# Mutants of a minibinder against a GIY-YIG domain-containing protein

The target is a GIY-YIG domain-containing protein from Pseudomonadota.

Target sequence: MSFFQHVVYKITFPNGKIYVGMDIGNPGHSIRYFGSWDRDLVSRDFTREQLADFTLRKQILFESNDKAEIARMESHFIRELRSNEPAIGYNQTHRGQPIPEPKDQ

Starting binder: MKFRFYRTFDVTFSKSKEKALTIKEAAKKYVDAFIKSDGEIEDPEGFAKEVEKEFKRLIKDFGGPPSIIFKFFR

Predicted starting complex, target first:
């Protein structure tokens, strides 16, 4: 019922590189957004012909109603999959820093 | 931790005229495919407009007006 409210997802590009992102908060949100990777970095890796027949694979990695858990899990998967390393993915190199868990308030 | 295996899918942006869809048609098919794959969407038309906006954004990265094709996996 709520399994698509907030998600962490992985995009796989035709060259095998990946992007990890999250989508917070709307009905059907799990499939609407593909990510905000650096467009110049992606386009530099492909010829014009490759861009004219271009397949993105989207995979849902994690679902939660808890936004803080989603943010922690996005960072976790960026580190785990190494998508912030330029040879592996398109996430910014500073992404994937651990997010401290909130203390009981 | 929860994973939804059937939530893997491909979206292809292609200049093949055999598969041409308008962006609006592609957005509707995308939302319909999600609903058929066990999704729940309260406002399918509103969501389709958001998907259309996203596809318009993505198409700027790919060379020219594509047809958009979906393939869902288990």
């Amino acid at each position: 019922m709520s399994f698509f409210q907030h998600v962490v997802y992985k995009i796989t590009f035709p060259n095998g590189k990946i992007y990890v992102g999250m989508d917070i908060g709307n009905p059907g949100h799990s499939i609407r957004y593909f990510g905000s990777w650096d467009r110049d970095l992606v386009s530099r890796d492909f010829t014009r012909e490759q861009l004219a027949d271009f397949t993105l694979r989207k995979q849902i990695l994690f679902e939660s109603n808890d936004k803080a858990e989603i943010a922690r899990m996005e960072s976790h998967f960026i580190r785990e999959l190494r998508s912030n390393e330029p040879a592996i993915g398109y996430n910014q190199t500073h992404r994937g820093q651990p997010i401290p868990e909130p203390k009981d308030q | 931790m929860k994973f939804r295996f059937y939530r893997t899918f491909d979206v292809t942006f292609s200049k093949s005229k055999e598969k041409a869809l308008t962006i609006k048609e592609a957005a509707k098919k995308y939302v319909d495919a999600f609903i058929k794959s066990d999704g729940e969407i309260e406002d399918p038309e509103g969501f389709a407009k958001e998907v259309e906006k996203e596809f318009k954004r993505l198409i700027k990265d790919f060379g020219g007006p594509p047809s958009i094709i979906f393939k869902f996996f288990r």

Nothing here has been assayed: all structures and effects on binding are a model's predictions.

## The second helix and the N-terminal segment

Against the running best, here the starting design, F to L at position 3 with E to D at position 54 is predicted to leave a poorer binder. In the binder's second helix, E54 lies against target R32 and Y33 and hydrogen-bonds to the backbone of F34. The shorter D54 forms a salt bridge with R32 but loses the other contacts. Position 3 makes no steady contact either way, so reduced reach at 54 is the likelier cause.

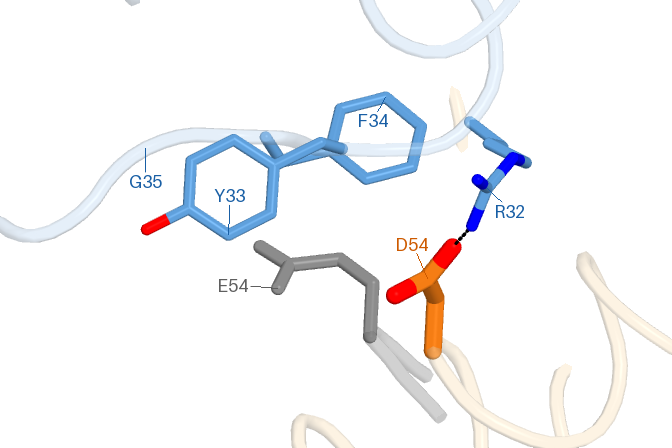
E to D at position 54 beside target R32, Y33 and F34, with the old side chain gray, the new one orange and target residues blue. Dashes in these pictures mark polar contacts in a single prediction; the discussion ignores those that don't recur across predictions.

The mutant with F to K at position 3 and R to K at position 7 is thought to be about as able to bind as the running best. K3 only grazes target S2. On the binder's first strand, K7 replaces glancing contacts with a backbone hydrogen bond to target I60, without evident benefit.

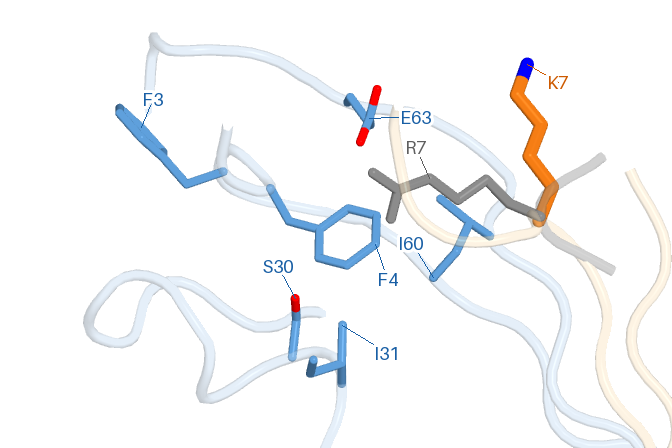
R to K at position 7, with target F4, I60 and E63.

With K to R at position 2 and E to D at position 50, the binder is expected to bind about as strongly. Binder position 2 loses only a faint contact with target E63, and D50 keeps the salt bridge to target R32. A shorter acid appears sufficient here.

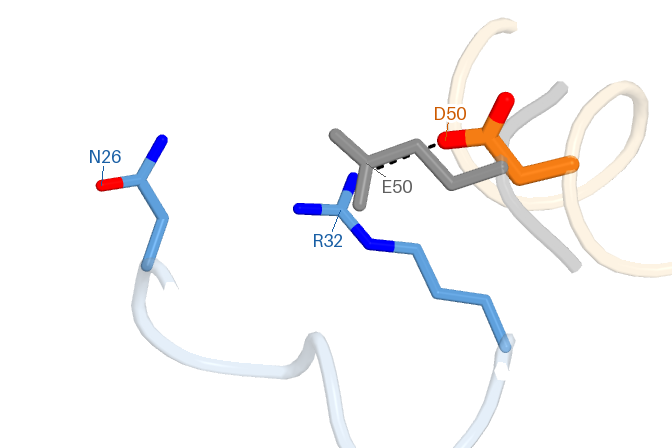
E to D at position 50, near target N26 and R32.

The predicted effect of Y to W at position 6 with F to V at position 73 is neutral. The binder's W6 reaches target F3 and F4 from a previously unengaged loop position, while V73, on the second strand, touches target R57 as F73 does. The added aromatic contact brings no net gain, and the starting design remains the running best.

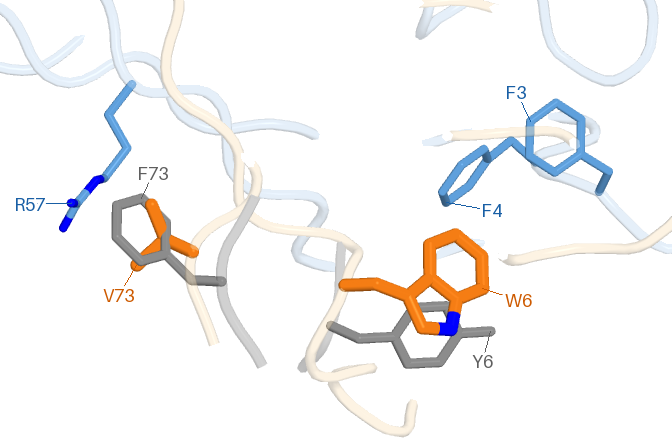
Y to W at position 6 and F to V at position 73, with target F3, F4 and R57.

## The paired strand and its surroundings

Against the running best, F to M at position 9 with V to A at position 11 is predicted to leave binding essentially unchanged. Both binder residues still touch target F34 and keep their backbone hydrogen bonds, M9 to target K58 and A11 to L56, although M9 no longer rests against K58. Smaller nonpolar side chains seem acceptable while the strands stay paired.

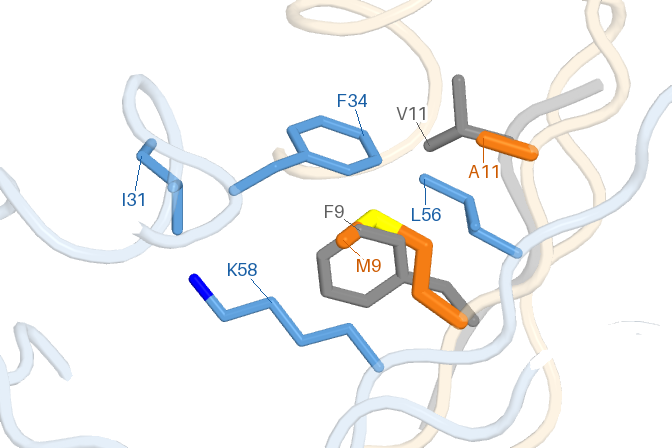
F to M at position 9 and V to A at position 11, with target F34, L56 and K58.

The mutant carrying Y to H at position 6 and E to D at position 54 is thought to be less able to bind. The binder's H6 gains a hydrogen bond to the backbone of target I60 and contact with L61, but D54 scarcely reaches target R32 and Y33 and loses the bond to F34. Both D54 mutants fare worse, which suggests that the length of E matters, though neither isolates it.

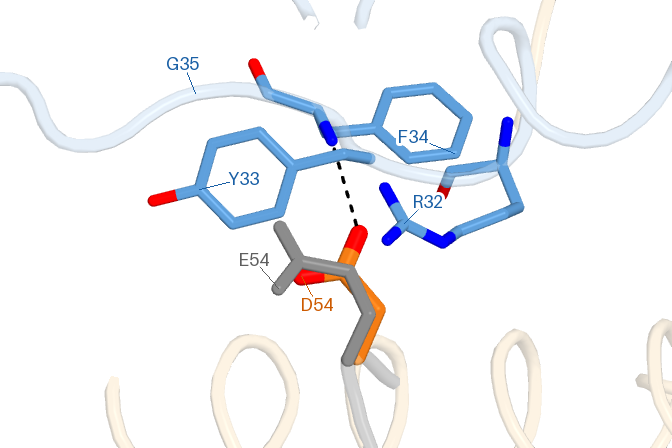
E to D at position 54, with target R32, Y33, F34 and G35.

With D to Q at position 10 and V to S at position 11, the binder is expected to bind far less strongly. The model cannot place it on the target with confidence. Q removes the charge that pairs binder D10 with target R57, and S puts a hydroxyl where V11 meets the ring of target F34. Either could be responsible.

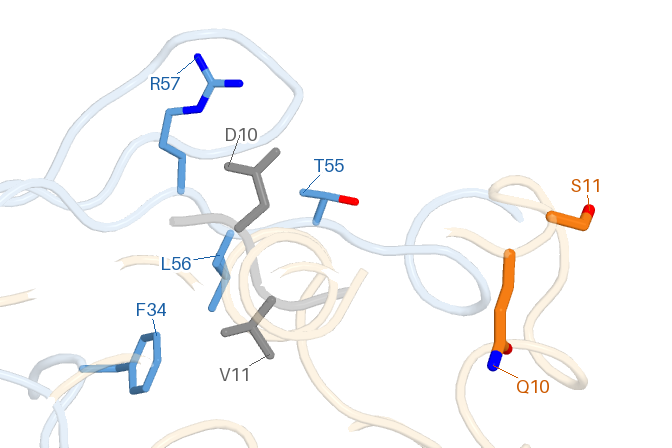
D to Q at position 10 and V to S at position 11, laid onto the earlier design's pose, with target F34, L56 and R57.

The computed effect of F to E at position 13 with E to I at position 40 is strongly negative. Again no reliable complex emerges. Binder F13 bonds through its backbone to target F54, whereas loop residue E40 only brushes target M1. A charge near the nonpolar target F54 and L56 may be costly, but the position 40 mutation cannot be excluded.

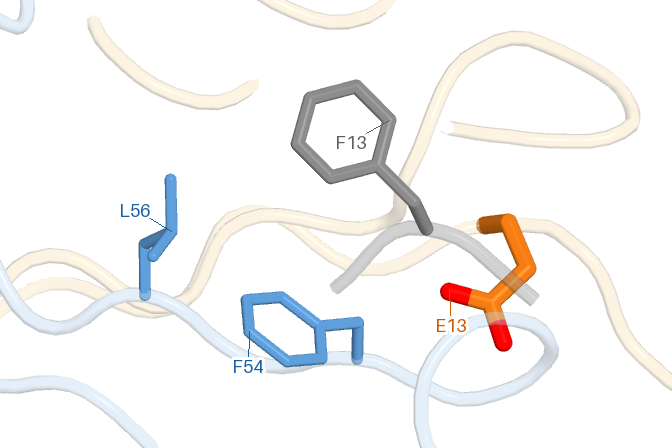
F to E at position 13, laid onto the earlier design's pose, with target F54 and L56.

## The strand ends and outlying positions

Against the running best, the combination of M to Q at position 1, R to N at position 7, Y to M at position 30 and E to P at position 40 is predicted to give a better binder. The binder's N7 gains a backbone hydrogen bond to target I60. M30, in the first helix, stays against target I31 but gives up tyrosine's hydrogen bond there and its contact with F34. Q1 and P40 hardly engage the target. Elsewhere, binder E54, L58 and F62 gain contacts with target F34, L56 and V42, respectively.

No single mutation can be credited, and the same I60 bond brings no gain in the K7 mutant. All four are carried forward in the new running best.

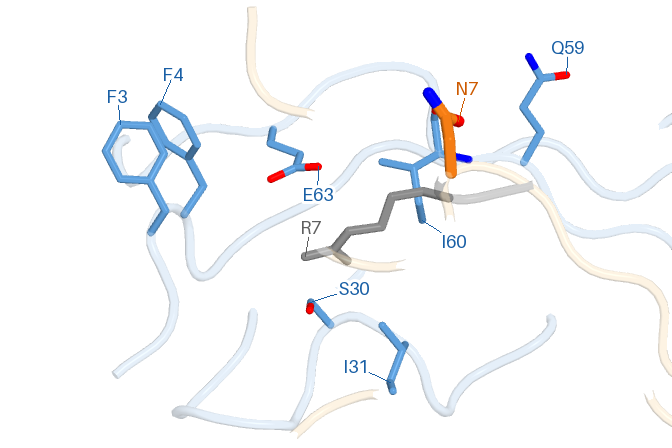
R to N at position 7, with target Q59, I60 and E63.

The mutant with F to W at position 13 and F to W at position 73 is thought to be about as able to bind. The binder's W13 keeps the backbone bond to target F54, spreads across A52, F54 and L56, and hydrogen-bonds to the backbone of L51. W73 still meets target R57. There seems to be room for the larger rings but no net reward, and neither is retained.

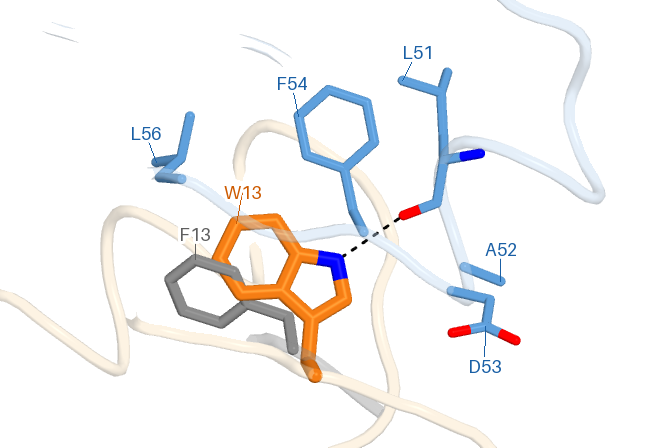
F to W at position 13, with target L51, A52, F54 and L56.

With T to F at position 12 and D to H at position 38, the binder is expected to bind far less strongly. Binder T12 hydrogen-bonds to target T55, while F12 can only lean on it. H38, in a loop, gains contact with target F3 and a hydrogen bond to E63. Replacing a small polar partner of T55 with a bulky ring is a plausible cause, though it is not tested alone.

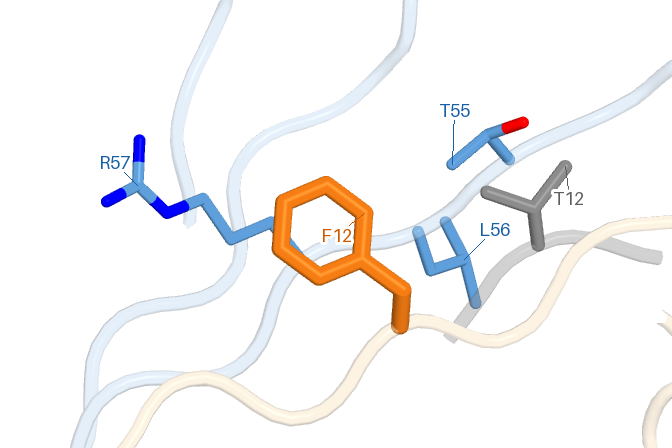
T to F at position 12, with the old binder laid onto the new pose, beside target T55, L56 and R57.

## The face of the second helix

The predicted effect of E to L at position 50 with R to K at position 57 is negative. The binder's L50 cannot form the salt bridge to target R32 that both E and D make, and binder K57 sits close to the like charge of target R39. Both changes plausibly worsen the electrostatic fit to this basic surface.

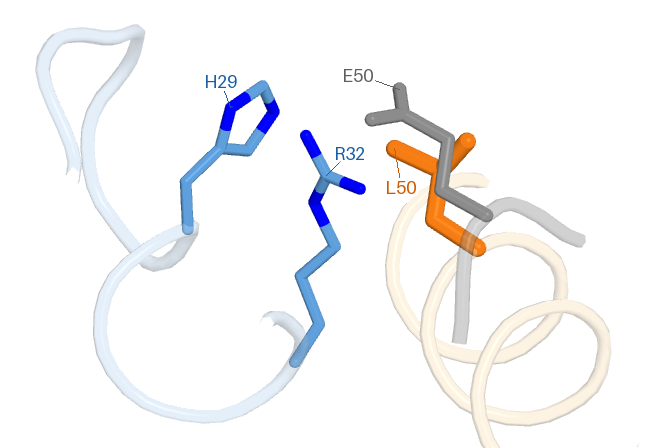
E to L at position 50, near target H29 and R32.

Against the running best, F to L at position 62 with F to L at position 73 is predicted to leave a better binder. The binder's L62 stays in the nonpolar patch of target W37, L51 and F54 but loses V42 and L56, and L73 still touches target R57. Small gains appear elsewhere, including binder V51 against target I31, but the contacts do not clearly explain the improvement. Both mutations enter the running best.

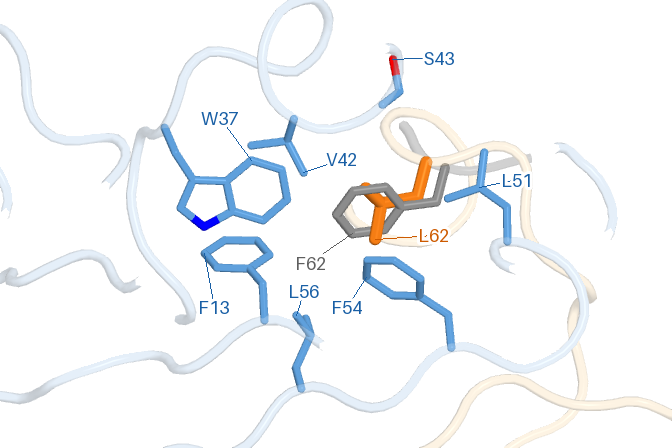
F to L at position 62, with target W37, V42, L51, F54 and L56.

The mutant with D to Q at position 61 and L to F at position 62 is thought to be about as able to bind. The binder's Q61 loses the salt bridge to target R39 but lies against both R39 and W37, while the restored F62 regains target V42. Either both mutations are mild or they offset each other, so a preference for L at 62 is not established. The running best keeps D61 and L62.

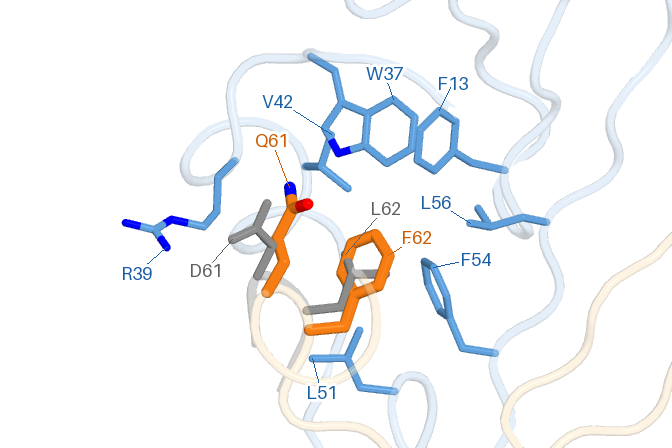
D to Q at position 61 and L to F at position 62, with target W37, R39, V42 and F54.

## The first strand and nearby loops

With F to L at position 13 and G to A at position 39, the binder is expected to bind more strongly. Its L13 preserves the backbone bond to target F54, and A39 adds a loop contact with target F3. The binder's N-terminus also gains contacts, Q1 bonding to the backbone of target E63 and F3 meeting target F4 and I60, although binder R4 loses its salt bridge to E63. The added nonpolar contact may help, but the two mutations cannot be separated. This mutant becomes the running best.

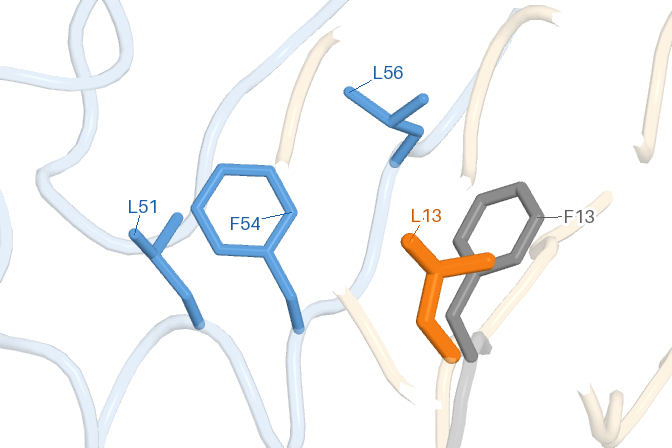
F to L at position 13, with target L51, F54 and L56.

The computed effect of Q to I at position 1 with D to E at position 10 is strongly negative. The binder's I1 keeps contact with target F62 but loses E63, including the hydrogen bond. E10 retains the contact with target T55 and the salt bridge to R57, so the contacts hardly account for so large a drop. Both replacements of D10 occur in much poorer mutants, hinting that length matters as well as charge.

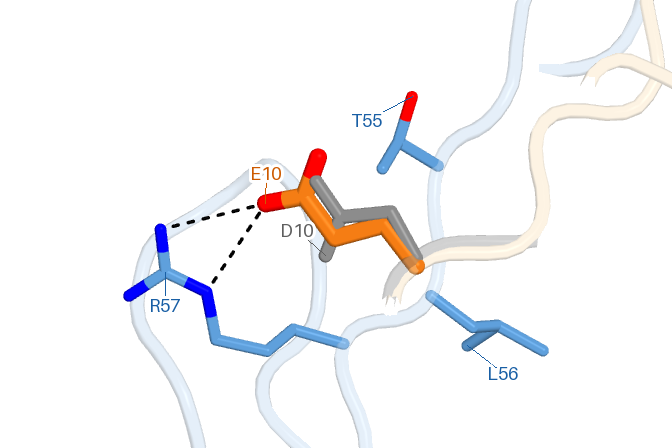
D to E at position 10, with target T55, L56 and R57.

Against the running best, T to N at position 8 with K to E at position 15 is predicted to leave a poorer binder. Binder T8 rests against target R57, whereas N8 only skims R57, K58 and Q59. E15, just beyond the strand, gains contact and a backbone bond with target A52. Losing a β-branched, strand-favoring residue may outweigh that gain, and neither mutation is kept.

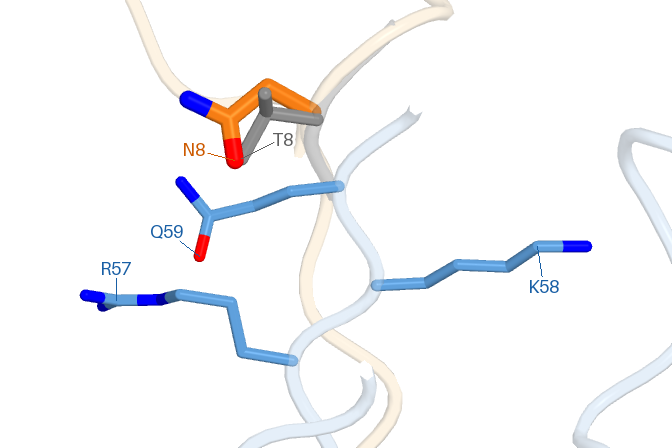
T to N at position 8, with target R57, K58 and Q59.

## The interface as a whole

The best design carries Q1, N7, L13, M30, A39, P40, L62 and L73. It is predicted to bind far better than the starting design, and its interface is modelled with confidence.

Final binder: QKFRFYNTFDVTLSKSKEKALTIKEAAKKMVDAFIKSDAPIEDPEGFAKEVEKEFKRLIKDLGGPPSIIFKFLR

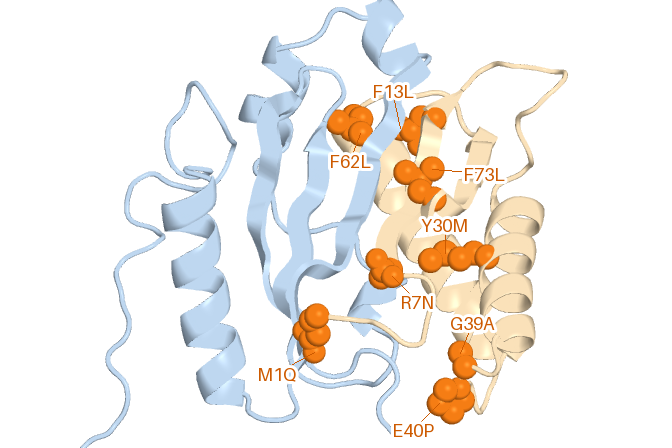
The final complex, with the target pale blue, the binder pale orange and the side chains that differ from the start as orange spheres.

The predictions favor a binder strand that pairs through positions 7, 9, 11 and 13 with the backbone of target I60, K58, L56 and F54. Nonpolar side chains suit binder positions 9, 11 and 13, with some latitude in size. Between them, short polar residues are favored: T8 and D10 against target R57, and T12 bonded to target T55.

On the second helix, the predictions favor an acid at 50 for target R32, the full reach of E54 toward the target F34 backbone, and nonpolar residues at 58 and 62 beside target W37. The acid at 61 appears replaceable, and position 73 accepts several hydrophobic side chains. Binder F3, F5 and A39 add nonpolar contacts around target F3 and F4.

The changes to avoid, each inferred from paired mutations, are replacing D10 or T8, a polar residue at 11, a bulky ring at 12, a charge at 13, a shortened acid at 54, and losing the acid at 50 alongside K at 57. Extra contacts alone do not reliably improve predicted binding.